Nanobody variants against a DUF3572 domain-containing protein

An arginine on a helix stood out in an otherwise acidic and nonpolar site on the target, a DUF3572 domain-containing protein from Hyphomicrobiales. All structures and binding effects described here were computed, not measured.

Target sequence: MLELRTLRRAPDIDAEAVAIDALAFIAGDQELLGRFLDLTGLRADEIRAAAGQPGFLVGVLDFVLAHEPTLVTFCQNTATEPEMIQIARDRLDGATAR

Starting nanobody (VHH): QVQLVESGGALVQPGGSLRLSCAASGFISGTLASRWYRQAPGKEREWVAGIRSDDGSTKYEDSVKGRFTISRDDARNTVYLQMNSLKPEDTAVYYCAKNIWISDVLLRLYWGQGTQVTVSS

The predicted pose of the binder on its target:
């Protein structure tokens, strides 16, 4: 029983979409957006262009993963398991090597 | 405000085809990504397919590869899911989700209300 649940969770996500949803989550929370901009050094008007960069999206997931309350809230809002966020991050990081 | 409307769901026999549409309306600065999900009765919602608006790249869940094709019409703010070789296990409510820029900073996730696909002989 546990093996089937574990197998079902791993292969069926769009890692890029998870990161895009995380960016939308950050951008929709004024305080969280402020922290993100401070950390990345970006201006707000640079986010749209940056969202086309796969390396940027890995950084978005790293931002979410670095703070457990943010991660929990994001996962609740998107009905996503927290372990799937780490999986998505790792898949995106592998893809950005191309 | 932005609204998504799915259409095209129907009852079809196994082996049949359907084309789902998801049209976005409202003030839209641009779309970053569009995706289809499905939810069968008593099951959790699962991702099916996705497309990026910037480069047109597509991704599919393994069970639908080769049978389903996601595409878009940017002029109409519409994304499609062409479903061929339908199987009873494809029976579900199909939901569209889009990441839409409503300004240069603000990216929002929108969901449609869903369209029912039933594959039964």

Residues are numbered sequentially along each chain, not by an antibody scheme. In the starting model, that arginine, target Arg48, met binder Ser29 of CDR1 and Trp101 and Asp104 of CDR3. Target Asp14, Glu16 and Asp21 formed salt bridges with binder Lys59, Arg52 and Arg35, respectively, while target Ile20 lay against binder Leu32, Arg52 and Asn99. Each mutant was made from the running best, initially the starting nanobody, and compared with it. All edits were in the binder.

1. Our model suggested that Asn99Gln greatly hindered recognition of the target. In CDR3, Asn99 had rested against target Ile20 and hydrogen-bonded to Asp21, but the mutant could not be placed with confidence. Glutamine carries the same amide one methylene farther out, so the position appeared sensitive to side-chain length.

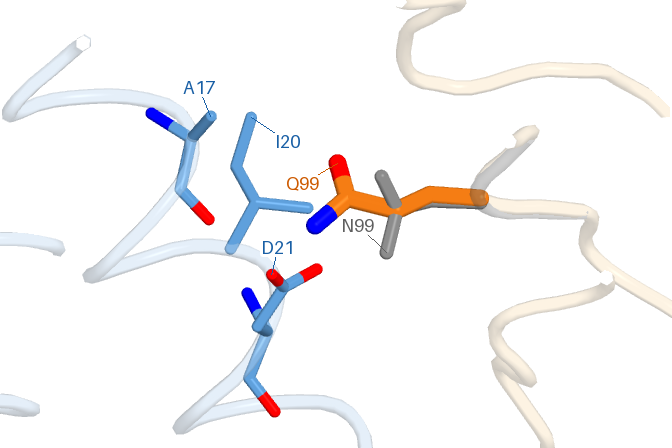
Asn99Gln laid onto the earlier pose, with the old side chain gray, the new one orange, and target Ala17, Ile20 and Asp21 blue. These views use one predicted model apiece and draw its polar contacts as dashes; the text counts only contacts that most of the models share.

2. Applied to the running best, Gly50Asn, Arg52Tyr and Asp104Trp were predicted to disfavor binding strongly. In CDR2, Gly50 had grazed target Asp14, and Arg52 had touched Ile20 and paired with Glu16. Binder Asp104 had paired with target Arg48. No reliable complex emerged. Exchanging salt-bridging residues for neutral aromatics was a plausible cause, though the edits were not separated.

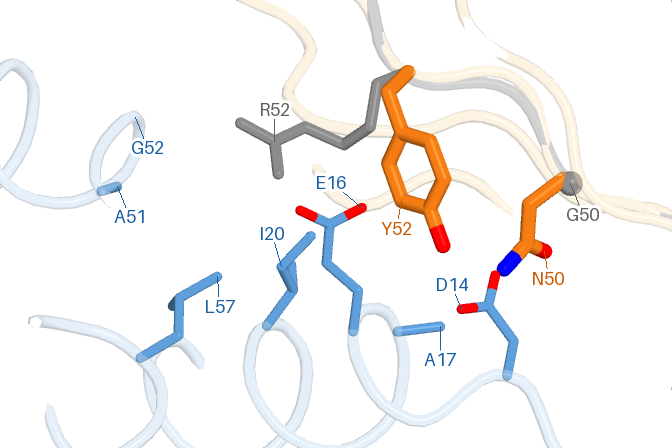
Arg52Tyr and Gly50Asn laid onto the earlier pose, near target Asp14, Glu16 and Ile20.

3. Against the running best, the Arg52Leu mutant lost heavily on predicted affinity. Arginine had offered its hydrocarbon stem to target Glu16 and Ile20 and its charge to Glu16, whereas the mutant had no dependable placement. Leucine is shorter and uncharged, which suggested that nonpolar contact alone was not enough here.

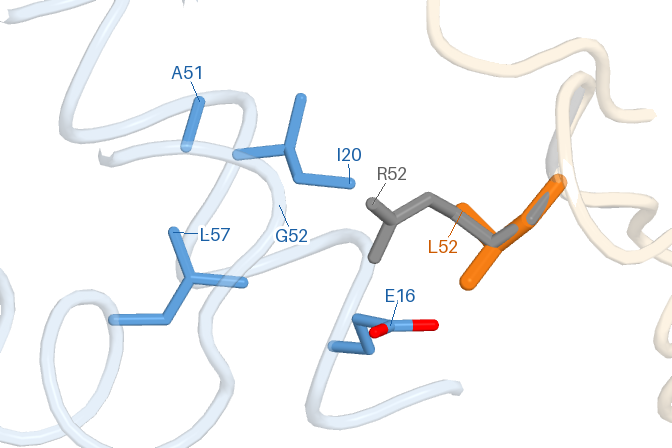
Arg52Leu overlaid on the earlier pose, with target Glu16, Ile20 and Leu57.

4. Our model suggested that Ser29Gln, Leu32Val and Arg35Tyr, all in CDR1, severely hindered recognition. Ser29 had hydrogen-bonded to target Arg48, Leu32 had leaned on target Ile20, and Arg35 had lain over target Ala17 while pairing with Asp21. The mutant's position was uncertain. Leaving Asp21 without that positive partner may have mattered, as may lengthening the serine or shortening the leucine.

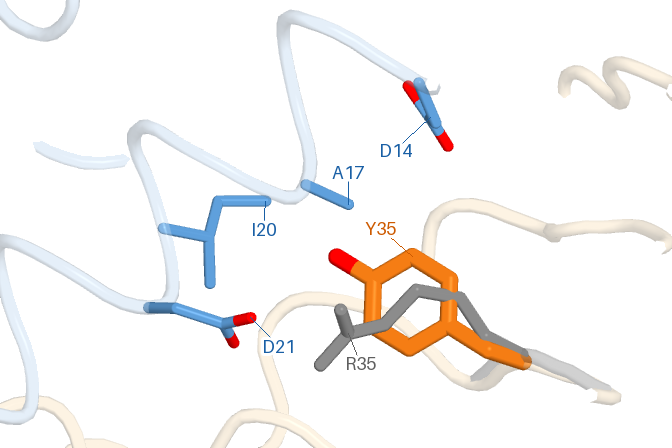
Arg35Tyr overlaid on the earlier pose, with target Ala17, Ile20 and Asp21.

5. Applied to the running best, Arg52Tyr, Trp101Gln and Leu107Gly strongly disfavored modelled binding. In CDR3, Trp101 had covered target Ile47, Arg48 and Ala51, and Leu107 had sat against target Leu23 and Ala24. No trustworthy arrangement was found. The edits removed much of this nonpolar surface along with the charge facing target Glu16, and any of those losses could have contributed.

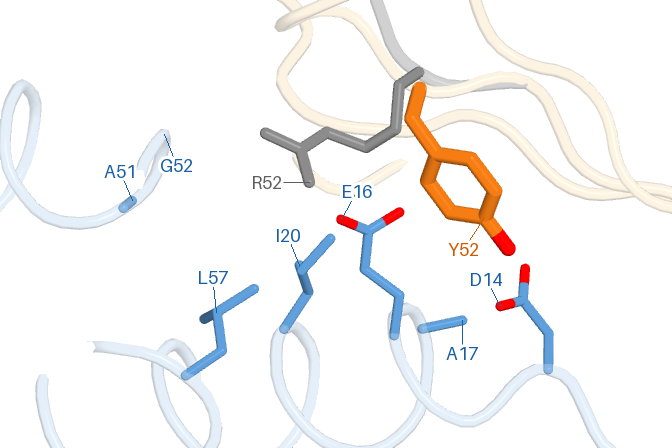
Arg52Tyr laid onto the earlier pose, beside target Glu16, Ile20 and Ala51.

6. Against the running best, the mutant with Ser29Asp, Arg52Tyr and Leu107Arg lost by a wide margin on computed affinity. Its contacts could not be assigned reliably. An aspartate might in principle have complemented target Arg48, the partner of binder Ser29. However, the salt-bridging Arg52 was again gone, and a charged side chain replaced the leucine facing nonpolar target Leu23 and Ala24. The individual effects remained unresolved.

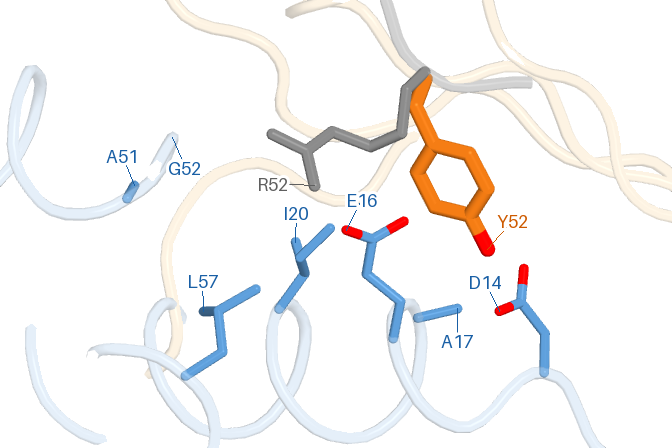
Arg52Tyr superimposed on the earlier pose, among target Glu16, Ala17 and Ile20.

7. Our model suggested that Asp55Ser, Lys59His and Leu106Asp enhanced recognition. Position 55 in CDR2 had no stable target contact before or after. Position 59 exchanged a salt bridge with target Asp14 for a faint touch on Glu16, and position 106 in CDR3 stopped brushing target Ala27 and Gly28. Framework Trp47 gained a hydrogen bond to target Asp14, but the contacts did not clearly explain the improvement. This mutant became the running best.

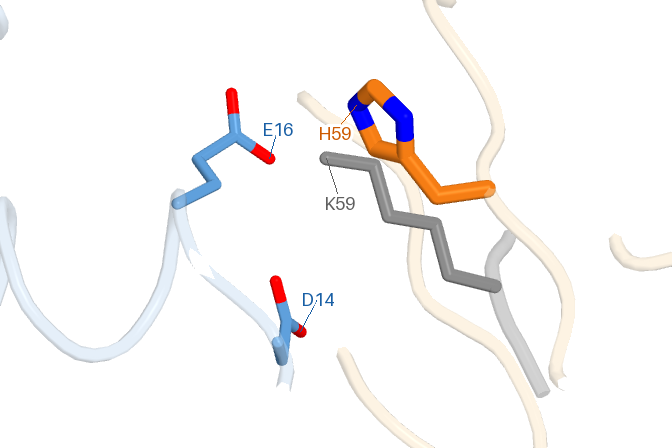
Lys59His beside target Asp14 and Glu16.

8. Applied to the running best, His59Lys was predicted to favor binding. Where histidine had only skimmed target Glu16, lysine formed salt bridges with both Asp14 and Glu16, probably helped by its reach and more dependable charge. Binder Asp62 gained a backbone hydrogen bond to target Asp12, while binder Trp47 lost its bond to Asp14. This became the running best. It differed from the start only by Asp55Ser and Leu106Asp, so its advantage over the start lay with one or both.

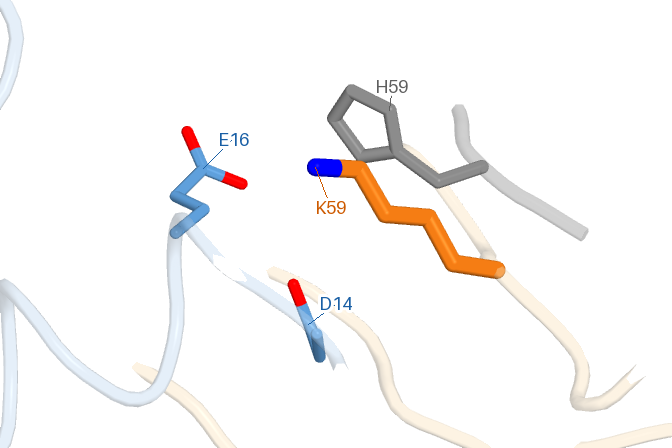
His59Lys beside target Asp14 and Glu16.

9. Against the running best, the mutant with Asn99Leu, Leu107Val and Leu109Thr fell far behind on predicted affinity. In CDR3, Asn99 had hydrogen-bonded to target Asp21, Leu107 had met target Leu23 and Ala24, and Leu109 had lightly touched target Asp21 and Ala24. No convincing complex remained. Both the missing amide and the shortened nonpolar side chains were possible causes.

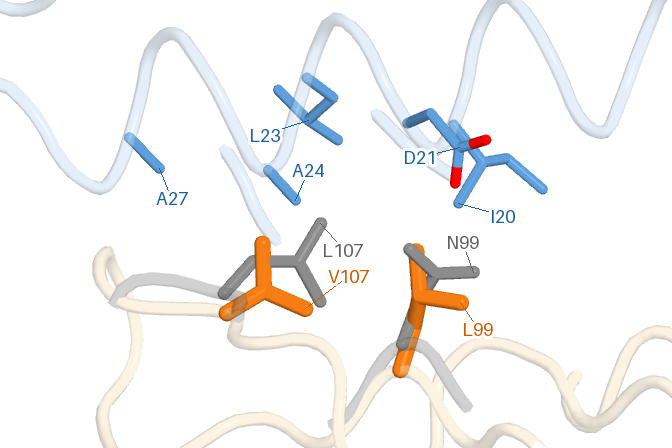
Leu107Val and Asn99Leu with target Ile20, Asp21, Leu23 and Ala24.

10. Our model suggested that Asn99Leu alone greatly hindered recognition. The nanobody again lacked a reliable placement, so this edit was sufficient for a loss like the preceding one. Leucine is close to asparagine in size and might suit target Ile20, but its side chain cannot hydrogen-bond to Asp21. Together with Asn99Gln, this pointed to a need for a polar group at a particular distance.

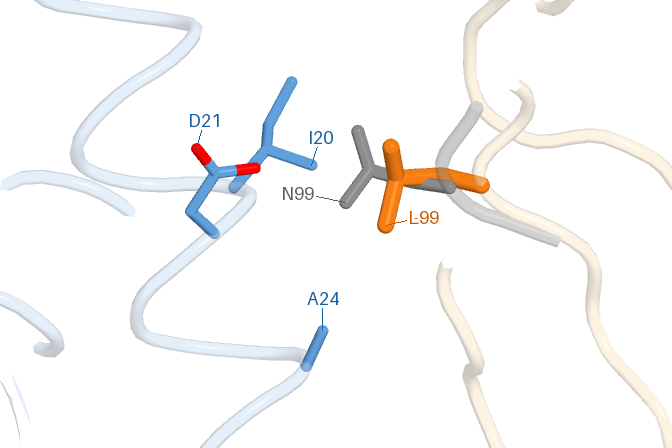
Asn99Leu with target Ile20, Asp21 and Ala24.

11. Applied to the running best, Leu107Asp was computed to disfavor binding sharply. Leucine had covered target Leu23 and Ala24, and the mutant could not be positioned with any certainty. A carboxylate there would have to shed water without gaining a charged partner, which probably made it a poor match for this nonpolar patch.

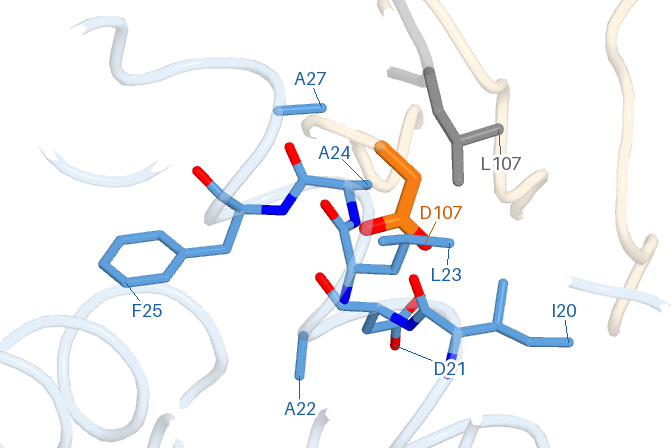
Leu107Asp laid onto the earlier pose, near target Leu23, Ala24 and Ala27.

12. Against the running best, the Arg52Ile mutant lost heavily on modelled affinity. Arginine had made a salt bridge with target Glu16, touched Ile20 and hydrogen-bonded to the backbone of Ala51. Isoleucine kept only a packing contact with Glu16. As with leucine, a short hydrocarbon seemed unable to stand in for a long, positive side chain.

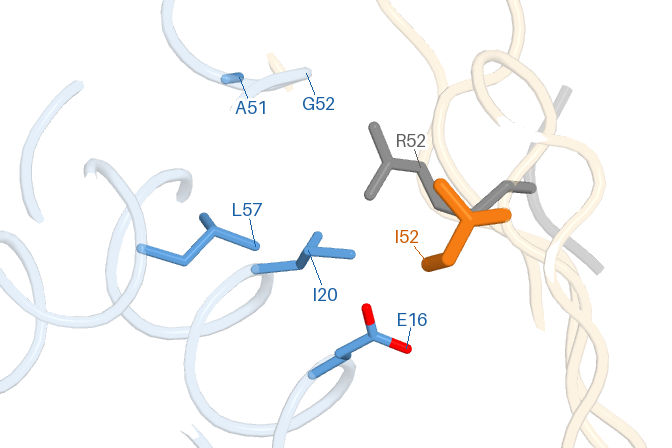
Arg52Ile with target Glu16, Ile20 and Ala51.

13. Our model suggested that Asp104Met severely hindered recognition. The aspartate had formed a salt bridge with target Arg48, and no well-defined complex was obtained without it. Methionine is flexible but neutral, so the result implied that pairing with the arginine's charge was an important job of this CDR3 position.

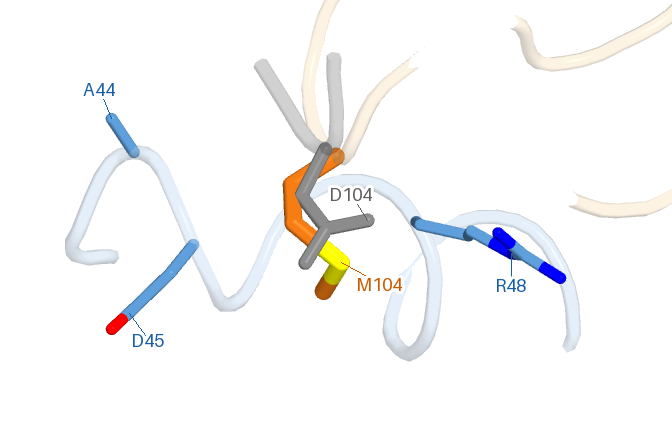
Asp104Met with target Ala44, Asp45 and Arg48.

14. Applied to the running best, Gly30Leu was predicted to disfavor binding. In CDR1, glycine had scarcely reached target Arg48, whereas leucine lay against it. Binder Trp101 and Asp104 also gained contacts with target Leu23 and Asp45, respectively. However, the binder lost the backbone hydrogen bond from Ser29 to target Arg48, the contact from Arg52 to target Ile20 and the salt bridge from Lys59 to target Asp14. The added bulk may have shifted the nanobody at the expense of more useful interactions.

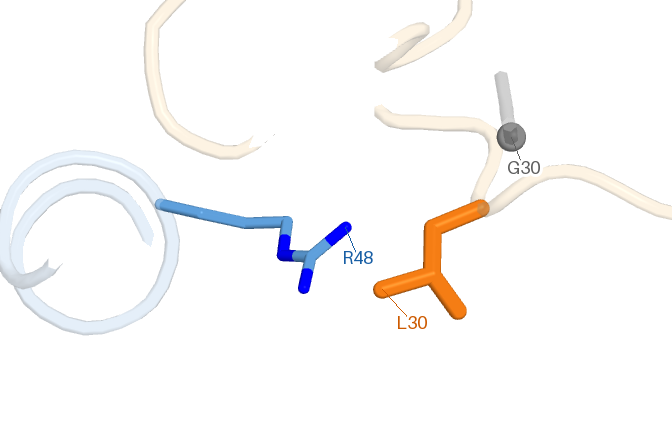
Gly30Leu next to target Arg48.

15. Against the running best, the mutant with Leu32Phe, Arg52Thr and Lys59Tyr lost by a large margin on predicted affinity. Leu32 had rested on target Ile20, while binder Arg52 and Lys59 had supplied positive charge to target Glu16 and Asp14. The mutant had no credible placement. Neutralizing both CDR2 residues was a likely contributor, although crowding by phenylalanine could not be excluded.

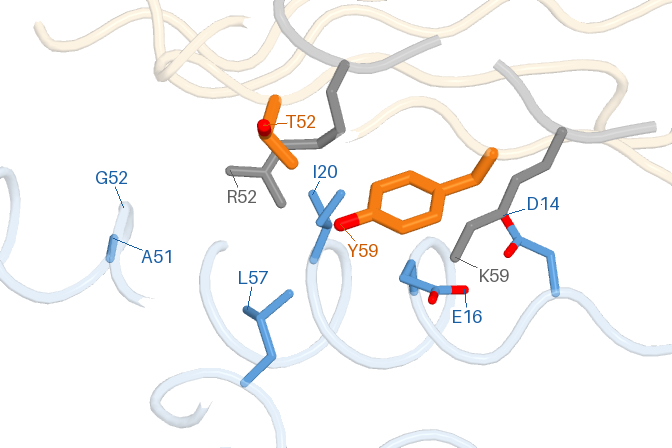
Arg52Thr and Lys59Tyr with target Asp14, Glu16 and Ile20.

16. Our model suggested that Ala33Leu enhanced recognition. This CDR1 alanine had only just reached target Ile20, whereas leucine settled against both Ala17 and Ile20. The larger side chain appeared to fill spare room over the nonpolar face of the helix, outweighing a lost contact between binder Trp47 and target Ile13. The mutant became the running best.

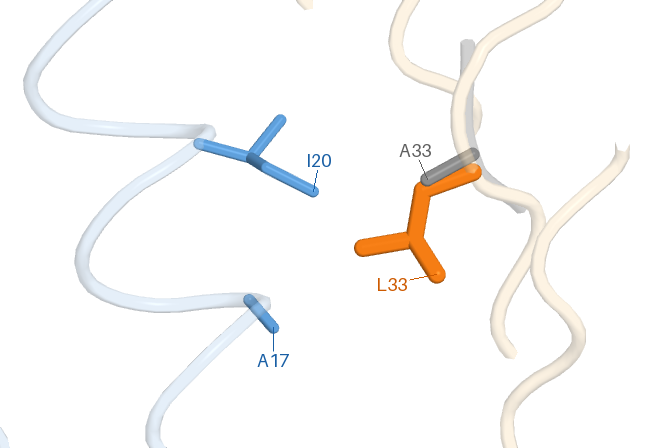
Ala33Leu with target Ala17 and Ile20.

17. Applied to the running best, Arg52Lys, Asp54Ala and Asp104Trp strongly disfavored computed binding. Lysine preserved the salt bridge to target Glu16, and position 54 in CDR2 gave up only a marginal contact with target Gly52. Tryptophan still touched target Arg48, but lacked the aspartate's salt bridge and backbone-to-backbone hydrogen bond with it, as well as the contact with target Asp45. Given Asp104Met, position 104 was the likeliest cause, though it was not isolated here.

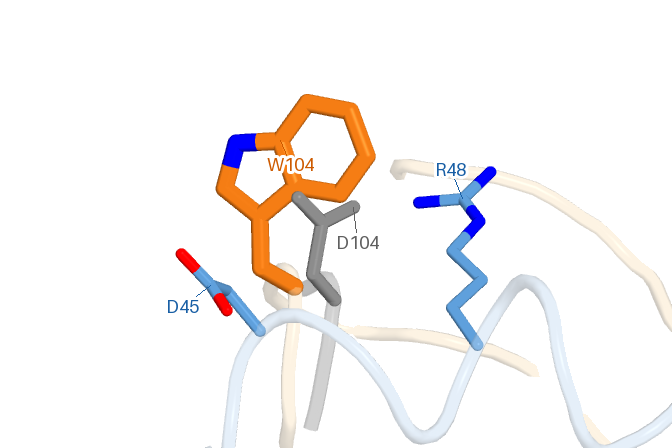
Asp104Trp with target Asp45 and Arg48.

18. Against the running best, the mutant with Gly30Thr, Trp101Tyr and Leu109Met fell far short on predicted affinity. Thr30 hydrogen-bonded to target Arg48, which glycine had merely grazed, and position 109 still only brushed target Asp21. Tyr101 kept the tryptophan's contact with target Arg48 but no longer reached Ile47 or Ala51. Binder Ser103 gained a backbone hydrogen bond to Arg48, while binder Ser29 and Asp104 lost theirs. The smaller ring and the rearranged bonds may both have contributed.

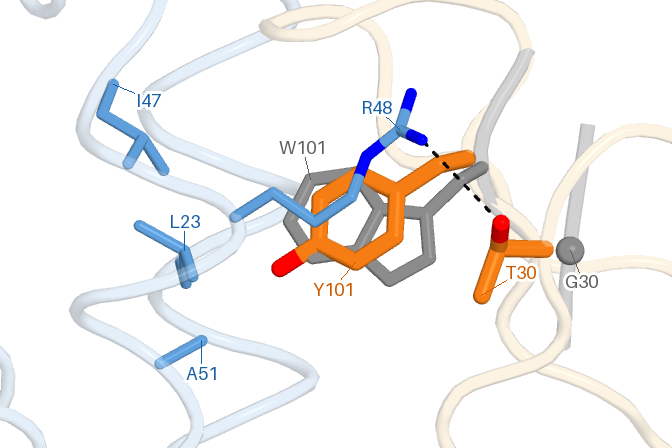
Trp101Tyr and Gly30Thr with target Ile47, Arg48 and Ala51.

The best design overall was mutant 16, which carried Ala33Leu, Asp55Ser and Leu106Asp. It was predicted to bind far better than the start, and its interface was modelled with moderate confidence.

Final sequence: QVQLVESGGALVQPGGSLRLSCAASGFISGTLLSRWYRQAPGKEREWVAGIRSDSGSTKYEDSVKGRFTISRDDARNTVYLQMNSLKPEDTAVYYCAKNIWISDVDLRLYWGQGTQVTVSS

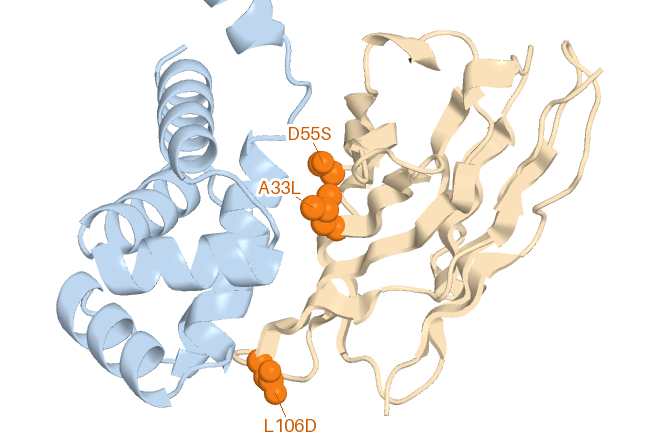
The whole final complex, with the target pale blue, the binder pale orange and the side chains that differ from the start as orange spheres.

The predictions favored a binder that matched the target's charges. Around target Arg48, this meant an aspartate at binder position 104, accompanied by the broad ring of Trp101 and the hydrogen bonds of Ser29, although the latter two were changed only in combination with other edits. Opposite target Asp14 and Glu16, it meant long, positive side chains at binder positions 52 and 59. Target Asp21 was best served by the short amide of binder Asn99, alongside the salt bridge from Arg35.

Between these charges, the predictions favored leucine at binder position 33, over target Ala17 and Ile20, and at position 107, over target Leu23 and Ala24. Binder Ser55 and Asp106 were favored as a pair, for reasons the contacts did not reveal. The binder changes to avoid were removing the charge at 52 or 104, lengthening Asn99 or making it nonpolar, putting a charge at 107, and adding bulk at Gly30, where new contacts came at the cost of existing ones.